# Antibody recognition of a DUF302 domain-containing protein

The target was a DUF302 domain-containing protein from Alphaproteobacteria: MPDGLVTHPSAHSVAETMDRLAAAVVARGMTVFVRVDHGTAATEAGMDLRPTELLVFGQAKGGTPLMQASQTAGIDLPLKALCWADEAGVVRLGYNDPLWIARRHDAGDAAAASVRAMGAMLEAVSGEACRP

The starting antibody Fv was: VH: QVQLVQSGAEVKKPGASVKVSCKGSGYTFTDYSIHWVRQAPGQRLEWIGEILPIFDVTYYNQKFKGRVTLTVDISASTAYMELSSLRSEDTAVYYCARLPILAKSPFAFDVWGQGTLVTVSS VL: DVVMTQSPLSLPVTPGEPASISCRSSQSFLDISGYSLLNWYLQKPGQSPQLLIYGVSNRASGVPDRFSGSGSGTDFTLKISRVEAEDVGVYYCMQLGYYSATFGQGTKVEIK

Modelled complex:
């Protein structure tokens, strides 16, 4: 797995996992900005890709403090999660570790609260999305 | 004006459970997590766990995993710690303390509850 | 598992004299979290702990400037430039980890 990618297996299909994730995000007062169906996009381009979807979500209160610590962190925000079916048929949900984002941008101690809060939120919504 | 007020002292027998409350006032409850820390007589402070009310997420010291449950009632601005299968070694003062969950200063336990003595004796 | 080790564990002082308390972690904070989140607390007799220093060196509101914190990596120090009678109690360092917190053993400061 790539450095900084946190992954969890899902008990659900890619589409169902992403539906559940979007609902969990909205229930916690966040906004879903975009949902990208890479699998459908590949099919429309005449190419094969196992089911793969991306959700981009967040809220300004969560992301702004990290950008105040290091403004370039905005290239990795809002937060996002990828759901895909691997070659063994296991559905996985992955997201960038907020600590990895903060380190990439050399955000230092000023990012500590934001990193912990984003990590806690991501664990909560991914758990809801993936659990049976 | 910011304060955490805990429930009163408890005396329990081994094998019982105890539930300690921690009510926050004077601040926005969901802007902070609640940590639980205990201190047995003559011993150091020992971290038990954390609950983040806004996300309903908990983290536990592995020493207590399986025996401790942290919960929150956001509408009452109150956090709870329940410790089950009590032993005499669980006799301690139990504290709650708050930590900002967003970028705030100080990023530390700036407000503590008054403590709740739990005595486990046969 | 991070272990926080304080020295000395007992520190009798004469009022007006300086005091110094060492805190060492078994692992660098940069290796664990990528940032230096070392806090100091004072527990006066019969009281809840109170925050003295956060983020290694920042004094909490209302803390006199005779208290100072310093350090980096695995080694941290709390200094009291001139101990006063009200400073008695047990001093704890605490490492605030990503999803955890770890206290040192405490240093009991008392007037001799």
């Amino acid at each position: 797995m790539p450095d900084g990618l946190v992954t969890h297996p899902s008990a659900h299909s890619v589409a169902e996992t992403m539906d559940r994730l979007a609902a969990a995000v909205v229930a916690r007062g966040m906004t879903v900005f975009v949902r990208v169906d890479h699998g459908t996009a590949a099919t429309e381009a005449g190419m094969d890709l196992r089911p793969t979807e991306l959700l981009v979500f967040g809220q300004a209160k969560g992301g702004t403090p990290l950008m105040q610590a290091s403004q370039t962190a905005g290239i990795d925000l809002p937060l996002k999660a990828l759901c895909w079916a691997d070659e063994a048929g296991v559905v996985r949900l992955g997201y960038n570790d907020p600590l990895w984002i903060a380190r990439r941008h050399d955000a230092g101690d000023a990012a500590a609260a934001s990193v912990r809060a984003m990590g806690a939120m991501l664990e909560a919504v991914s758990g809801e999305a993936c659990r049976p | 004006q910011v304060q955490l007020v805990q429930s009163g002292a408890e005396v329990k027998k081994p094998g019982a459970s105890v539930k300690v409350s921690c009510k926050g006032s004077g601040y926005t409850f969901t802007d902070y997590s609640i940590h639980w820390v205990r201190q047995a007589p003559g011993q150091r402070l020992e971290w038990i766990g954390e609950i983040l009310p806004i996300f309903d997420v908990t983290y536990y010291n592995q020493k207590f995993k399986g025996r401790v449950t942290l919960t929150v009632d956001i509408s009452a601005s109150t956090a709870y710690m329940e410790l089950s299968s009590l032993r005499s070694e669980d006799t301690a003062v139990y504290y709650c303390a708050r930590l900002p969950i967003l970028a705030k200063s100080p990023f530390a336990f700036d407000v503590w509850g008054q403590g709740t003595l739990v005595t486990v004796s046969s | 598992d991070v272990v926080m080790t304080q020295s000395p564990l007992s520190l009798p002082v004469t009022p007006g004299e300086p005091a110094s308390i060492s805190c060492r972690s078994s692992q660098s904070f940069l290796d664990i979290s990528g940032y230096s989140l070392l806090n100091w607390y004072l527990q006066k007799p019969g009281q809840s702990p109170q925050l003295l220093i956060y983020g290694v060196s920042n004094r909490a509101s209302g803390v006199p400037d005779r208290f100072s914190g310093s350090g980096s990596g695995t080694d941290f120090t709390l200094k009291i430039s001139r101990v006063e009678a009200e400073d008695v109690g047990v001093y704890y360092c605490m490492q605030l980890g990503y999803y955890s917190a770890t206290f040192g053993q405490g240093t009991k400061v008392e007037i001799k």

All structures and outcomes described here came from computation rather than measurement.

## The heavy and light loops around R116 and K61

The first round combined H:V57->W, H:F107->L and L:Y99->W (H: and L: mark the heavy and light chains, target residues have no prefix, and each chain is numbered sequentially). H:V57 had rested against A120 and A124, and H:F107 against A112, A113 and R116, while L:Y99 grazed R116, G119 and A120. The variant was predicted to bind less tightly than the starting baseline. It could not be placed reliably, so crowding by the tryptophans remained only a possibility.

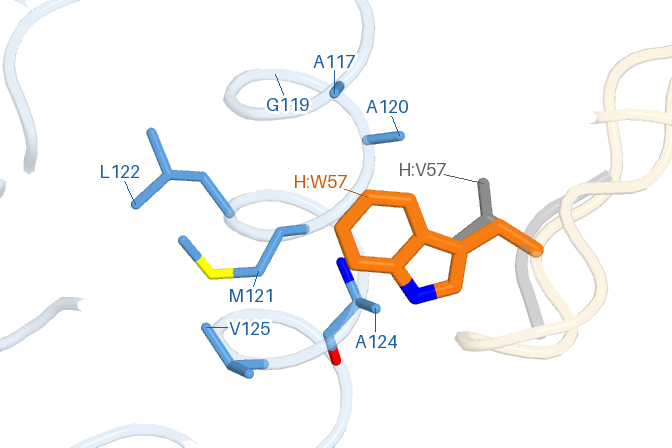
H:V57->W overlaid on the earlier pose near A120 and A124, with the old side chain gray, the new one orange and target residues blue. Only one of the repeated predictions is pictured each time, with dashes for its possible hydrogen bonds; the text goes by what most predictions agree on, which may be fewer bonds.

Round two paired H:D31->S with L:Y98->F. H:D31 had formed a salt bridge with K61, while L:Y98 hydrogen-bonded to D97, touched L99 and V115, and made a backbone hydrogen bond with R116. Here the changes lowered predicted binding. No dependable structure emerged, but removing the carboxylate and hydroxyl may have cost polar contacts.

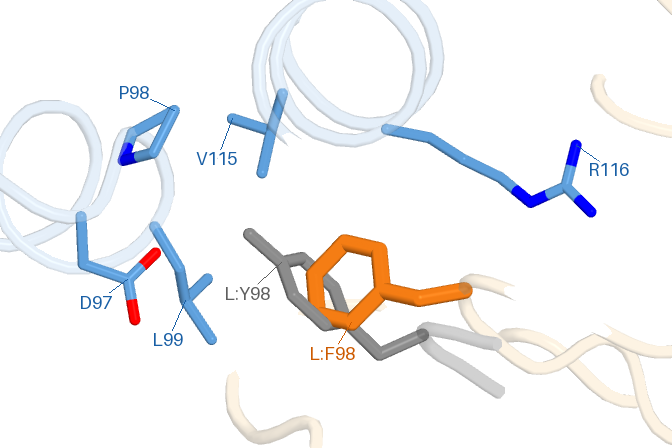
L:Y98->F beside D97, L99, V115 and R116.

Round three tried H:F109->D, L:Y98->F and L:S100->W. H:F109 had no steady target contact, L:Y98 bonded to D97 and R116, and L:S100 brushed R116. The computed consequence was weakened binding. The binding geometry was uncertain, though a charge replacing H:F109 may have disturbed the antibody's own packing.

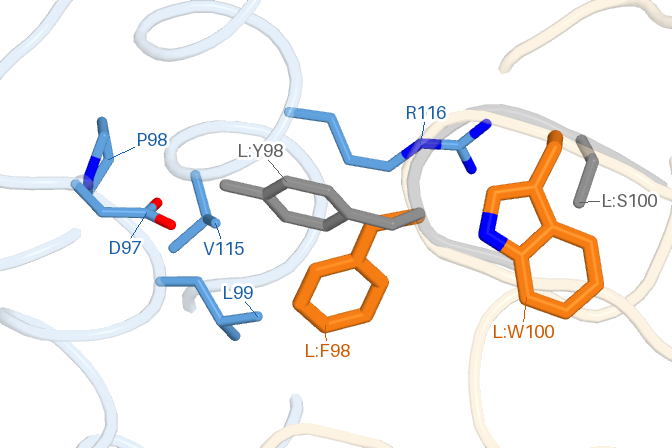
L:Y98->F and L:S100->W near D97, V115 and R116.

Round four introduced H:I101->L and L:S100->T. H:I101 had lightly touched A113 and A117, as L:S100 had R116. The pair was expected to improve binding and became the baseline. Both new residues still made only glancing contact, with H:L101 also reaching P65. Elsewhere H:F55 gained Q59 and L:Y99 gained E123, while L:Y98 lost L99, suggesting that the loops had settled differently.

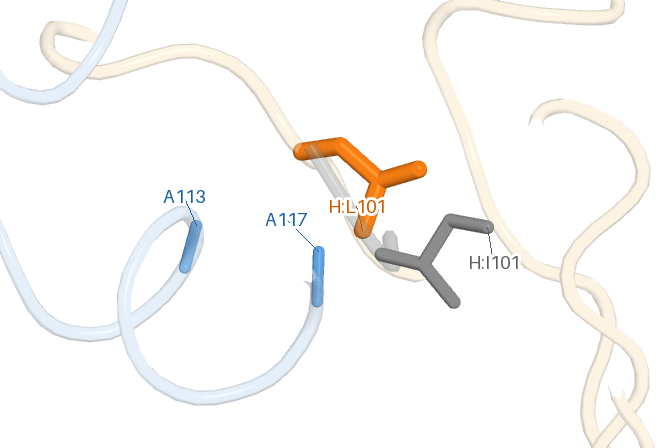
H:I101->L beside A113 and A117.

## The CDR-H1, CDR-H2 and light-chain contacts

Round five combined H:T30->D and L:G34->M. H:T30 had hydrogen-bonded to K61, and L:G34 had no lasting contact. The variant was predicted to bind about as well as the baseline and was not kept. H:D30 formed a salt bridge with K61, L:M34 found no partner, and H:A103 and L:I32 reached Q68 and R103, respectively. Trading one polar bond for another may have offered little.

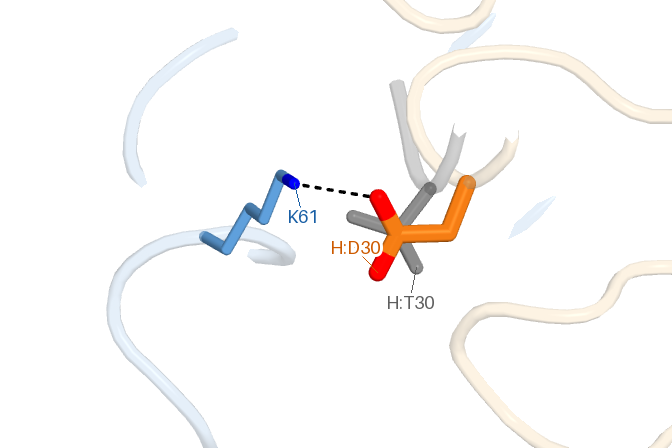
H:T30->D beside K61.

Round six made H:I54->Q and H:L101->M. H:I54 had packed against Q59 and K61, while H:L101 skimmed P65, A113 and A117. Here modelled binding fell. H:M101 settled on A117, but H:Q54 only grazed Q59, and the contacts of H:T30 with K61 and L:Y99 with E123 disappeared. These losses probably outweighed the new packing.

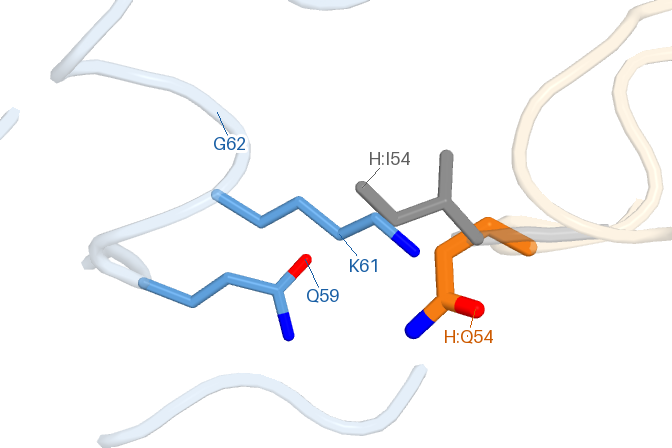
H:I54->Q near Q59, K61 and G62.

Round seven paired L:I32->V with L:L96->G. L:I32 had no steady partner, whereas L:L96 lay against R116. The predicted consequence was greatly weakened binding. No reliable complex was obtained, but glycine may have removed support for R116 or loosened CDR-L3.

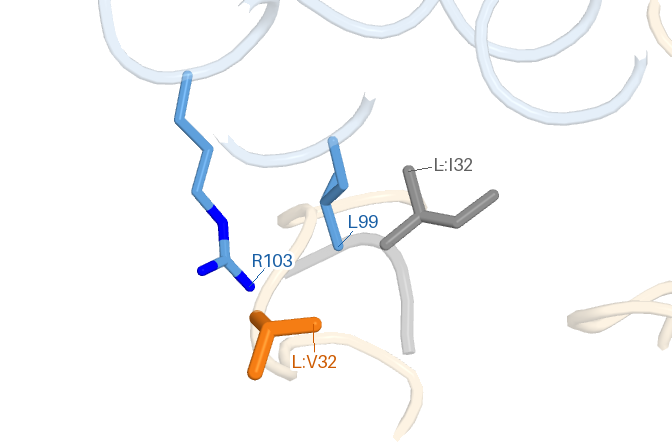
L:I32->V overlaid on the earlier pose near L99 and R103.

Round eight tried H:F55->I and L:L37->W. H:F55 had contacted M30, Q59, A117 and M121 and made a backbone hydrogen bond with R28, while L:L37 just reached A112. The pair was expected to weaken binding severely. Without a trustworthy structure, lost aromatic packing could not be distinguished from crowding by tryptophan.

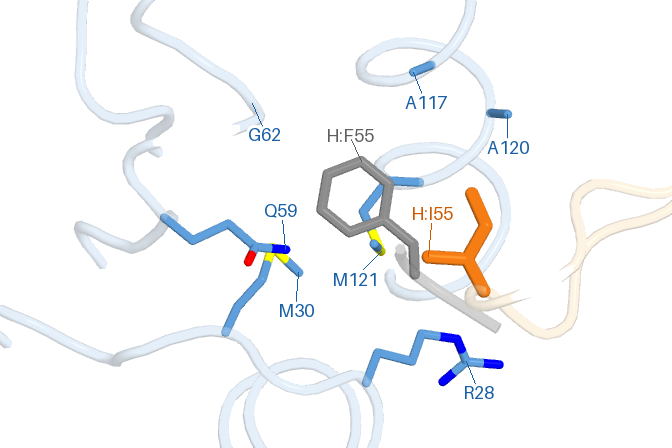
H:F55->I among R28, M30, Q59, A117 and M121.

## CDR-H3 and the neighbouring loops

Round nine introduced H:T58->E and H:L102->F. H:T58 had made no regular contact, and H:L102 had brushed A113. The variant was predicted to bind more tightly than the baseline and replaced it. H:E58 remained without a partner, but H:F102 lay against K61 and G62, where a flat ring plausibly suited the lysine's hydrocarbon stem and the glycine backbone. H:L101 gained packing on A117 and L:D31 bonded to R103, although H:T30, H:L52 and H:I54 lost contacts.

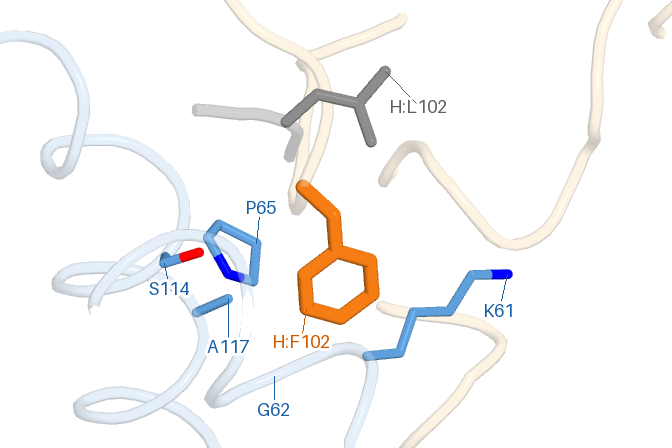
H:L102->F near K61, G62 and P65.

Round ten combined H:L101->I and L:S36->T. H:L101 had rested on A117, and L:S36 had grazed D109. Here the changes reduced computed binding. H:I101 only skimmed A113, S114 and A117, L:T36 had no steady contact, and L:D31 lost its bond to R103. Branching close to the backbone may have made isoleucine a poorer fit.

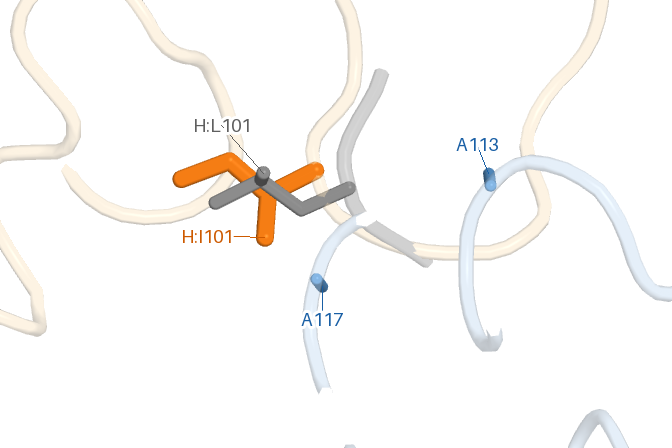
H:L101->I beside A113 and A117.

Round eleven brought together H:F55->I, H:F102->Y and L:Y98->R. H:F55 had contacted R28, A117 and M121, H:F102 had covered K61 and G62, and L:Y98 had engaged D97, V115 and R116. The modelled consequence was strengthened binding, and all three changes entered the baseline.

L:R98 gave up D97 and V115 but kept the backbone bond with R116 and formed a salt bridge with E123. H:I55 kept the backbone bond with R28 and packed against A120 and M121, H:I54 reached R28, and H:Y102 stayed on K61 and G62. The new charge pair was a plausible contributor, though no change was tested alone.

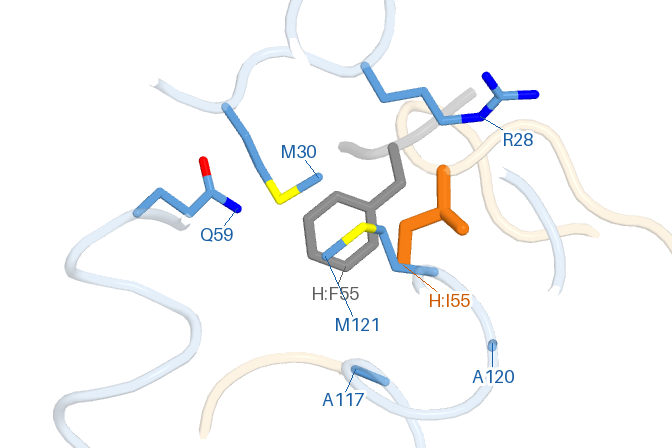
H:F55->I among R28, A120 and M121.

Round twelve tried H:I55->F and H:F107->E. H:I55 had contacted R28, A120 and M121, and H:F107 had covered A112, A113 and R116. The changes were expected to weaken binding sharply. H:E107 retained the alanines and hydrogen-bonded to the A113 backbone but lost R116. H:F55 traded A120 for A117, H:I54 left R28, and L:Y35 left G108. Burying a carboxylate against alanines was probably costly.

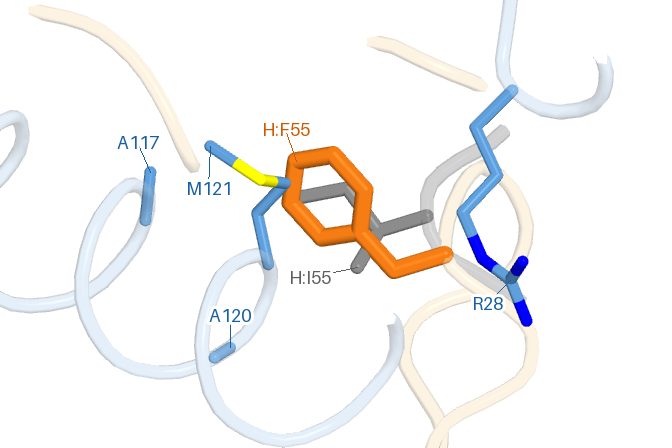
H:I55->F near R28, A117, A120 and M121.

Round thirteen paired H:L52->F with H:Y102->F. H:L52 had just reached A120, while H:Y102 lay on K61 and G62. The variant was predicted to bind about as well as the baseline, which stayed in place. H:F52 packed against A120, and H:F102 kept the tyrosine's contacts, suggesting that the ring mattered more than its hydroxyl.

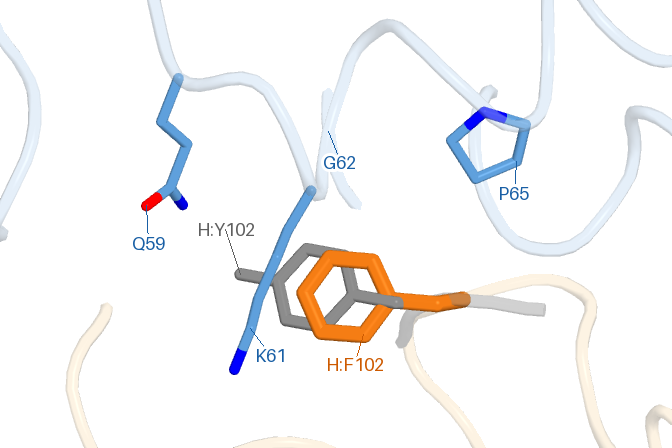
H:Y102->F beside K61 and G62.

## Along the helix from A112 to E123

Round fourteen made H:F107->W and L:Y99->G. H:F107 had rested on A112, A113 and R116, and L:Y99 had hydrogen-bonded to E123. Here predicted binding dropped steeply. H:W107 kept the same partners, but L:G99 merely brushed R116, and H:I54 lost R28. Losing the E123 bond and making the loop more flexible offered one explanation, though the larger ring could also have contributed.

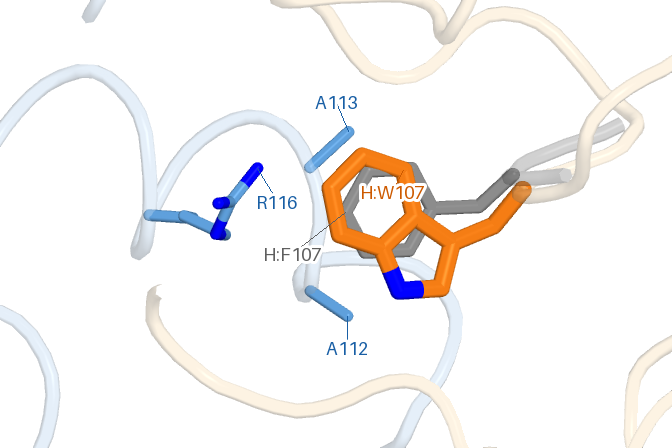
H:F107->W against A112, A113 and R116.

Round fifteen combined H:P100->A and H:Y102->L. H:P100 had grazed A113, and H:Y102 had covered K61 and G62. The computed consequence was much weaker binding. The variant had no dependable placement, but losing both a rigid proline and an aromatic ring may have unsettled CDR-H3.

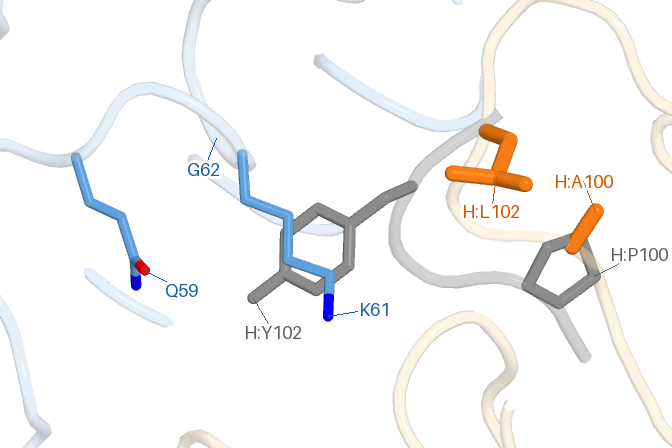
H:Y102->L and H:P100->A, shown with Q59, K61 and G62.

Round sixteen introduced H:D56->Y, H:L101->V and L:S33->I. H:L101 had packed against A117, while H:D56 skimmed R28 and L:S33 skimmed L99. The changes were expected to weaken binding. All three new residues touched the target only lightly, and H:I54 lost R28 while H:V57 gained A120. Valine may have been too short to press against A117.

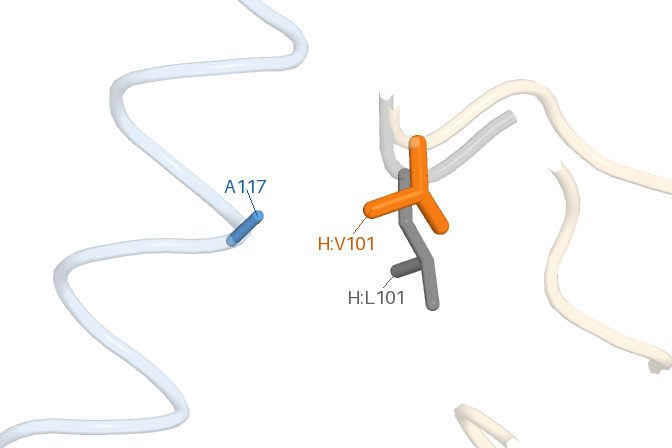
H:L101->V beside A117.

Round seventeen paired H:I55->F with H:P100->A. H:I55 had engaged R28, A120 and M121, and H:P100 had brushed A113. The variant was predicted to bind less tightly than the baseline. H:A100 still grazed A113, H:F55 again exchanged A120 for A117, H:I54 lost R28, and H:Y102 lost G62. The setback was milder than in round fifteen, which shared H:P100->A, hinting that the ring at H:102 mattered.

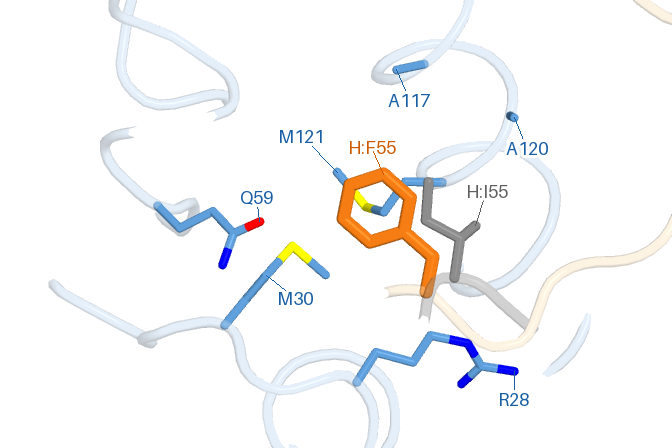
H:I55->F among R28, A117, A120 and M121.

## The interface as a whole

The best design came from round eleven. It carried H:F55->I, H:T58->E, H:I101->L, H:L102->Y, L:Y98->R and L:S100->T, and was predicted to bind far more tightly than the start, with a confidently modelled interface.

Its sequence was: VH: QVQLVQSGAEVKKPGASVKVSCKGSGYTFTDYSIHWVRQAPGQRLEWIGEILPIIDVEYYNQKFKGRVTLTVDISASTAYMELSSLRSEDTAVYYCARLPLYAKSPFAFDVWGQGTLVTVSS VL: DVVMTQSPLSLPVTPGEPASISCRSSQSFLDISGYSLLNWYLQKPGQSPQLLIYGVSNRASGVPDRFSGSGSGTDFTLKISRVEAEDVGVYYCMQLGRYTATFGQGTKVEIK

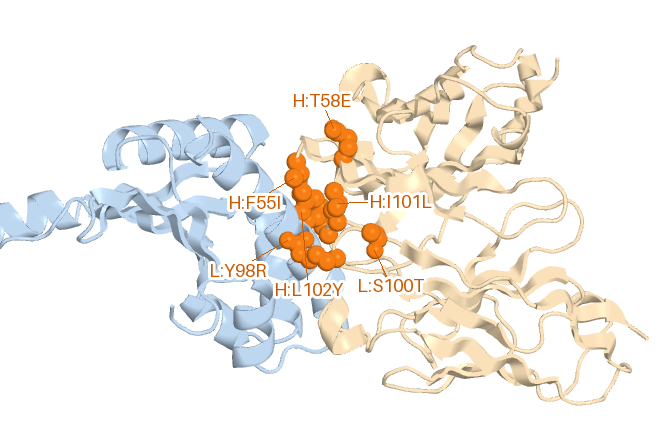
The whole final complex, with the target pale blue, the binder pale orange and side chains that differ from the start as orange spheres.

The predictions favored nonpolar cover for the alanine-rich helix: phenylalanine at H:107 over A112, A113 and R116, leucine at H:101 on A117, and isoleucine at H:55 on A120 and M121, although that isoleucine fared well in only one of its two combinations. Alongside these, they favored an aromatic ring at H:102 against K61 and G62, with H:I54 on R28 and L:Y35 spread over L99 and the start of the helix.

The favored design also paired charges, matching H:D31 with K61, H:E50 with R116, and L:R98 with E123. L:Y99 added a hydrogen bond to E123, and L:G97 and L:R98 made backbone hydrogen bonds with R116.

Because changes always came in groups, each preference remained an inference. Within that limit, the predictions argued against glycine at L:96 or L:99, replacing H:F107 or H:P100, glutamine at H:54, isoleucine, valine or methionine at H:101, and giving up the ring at H:102.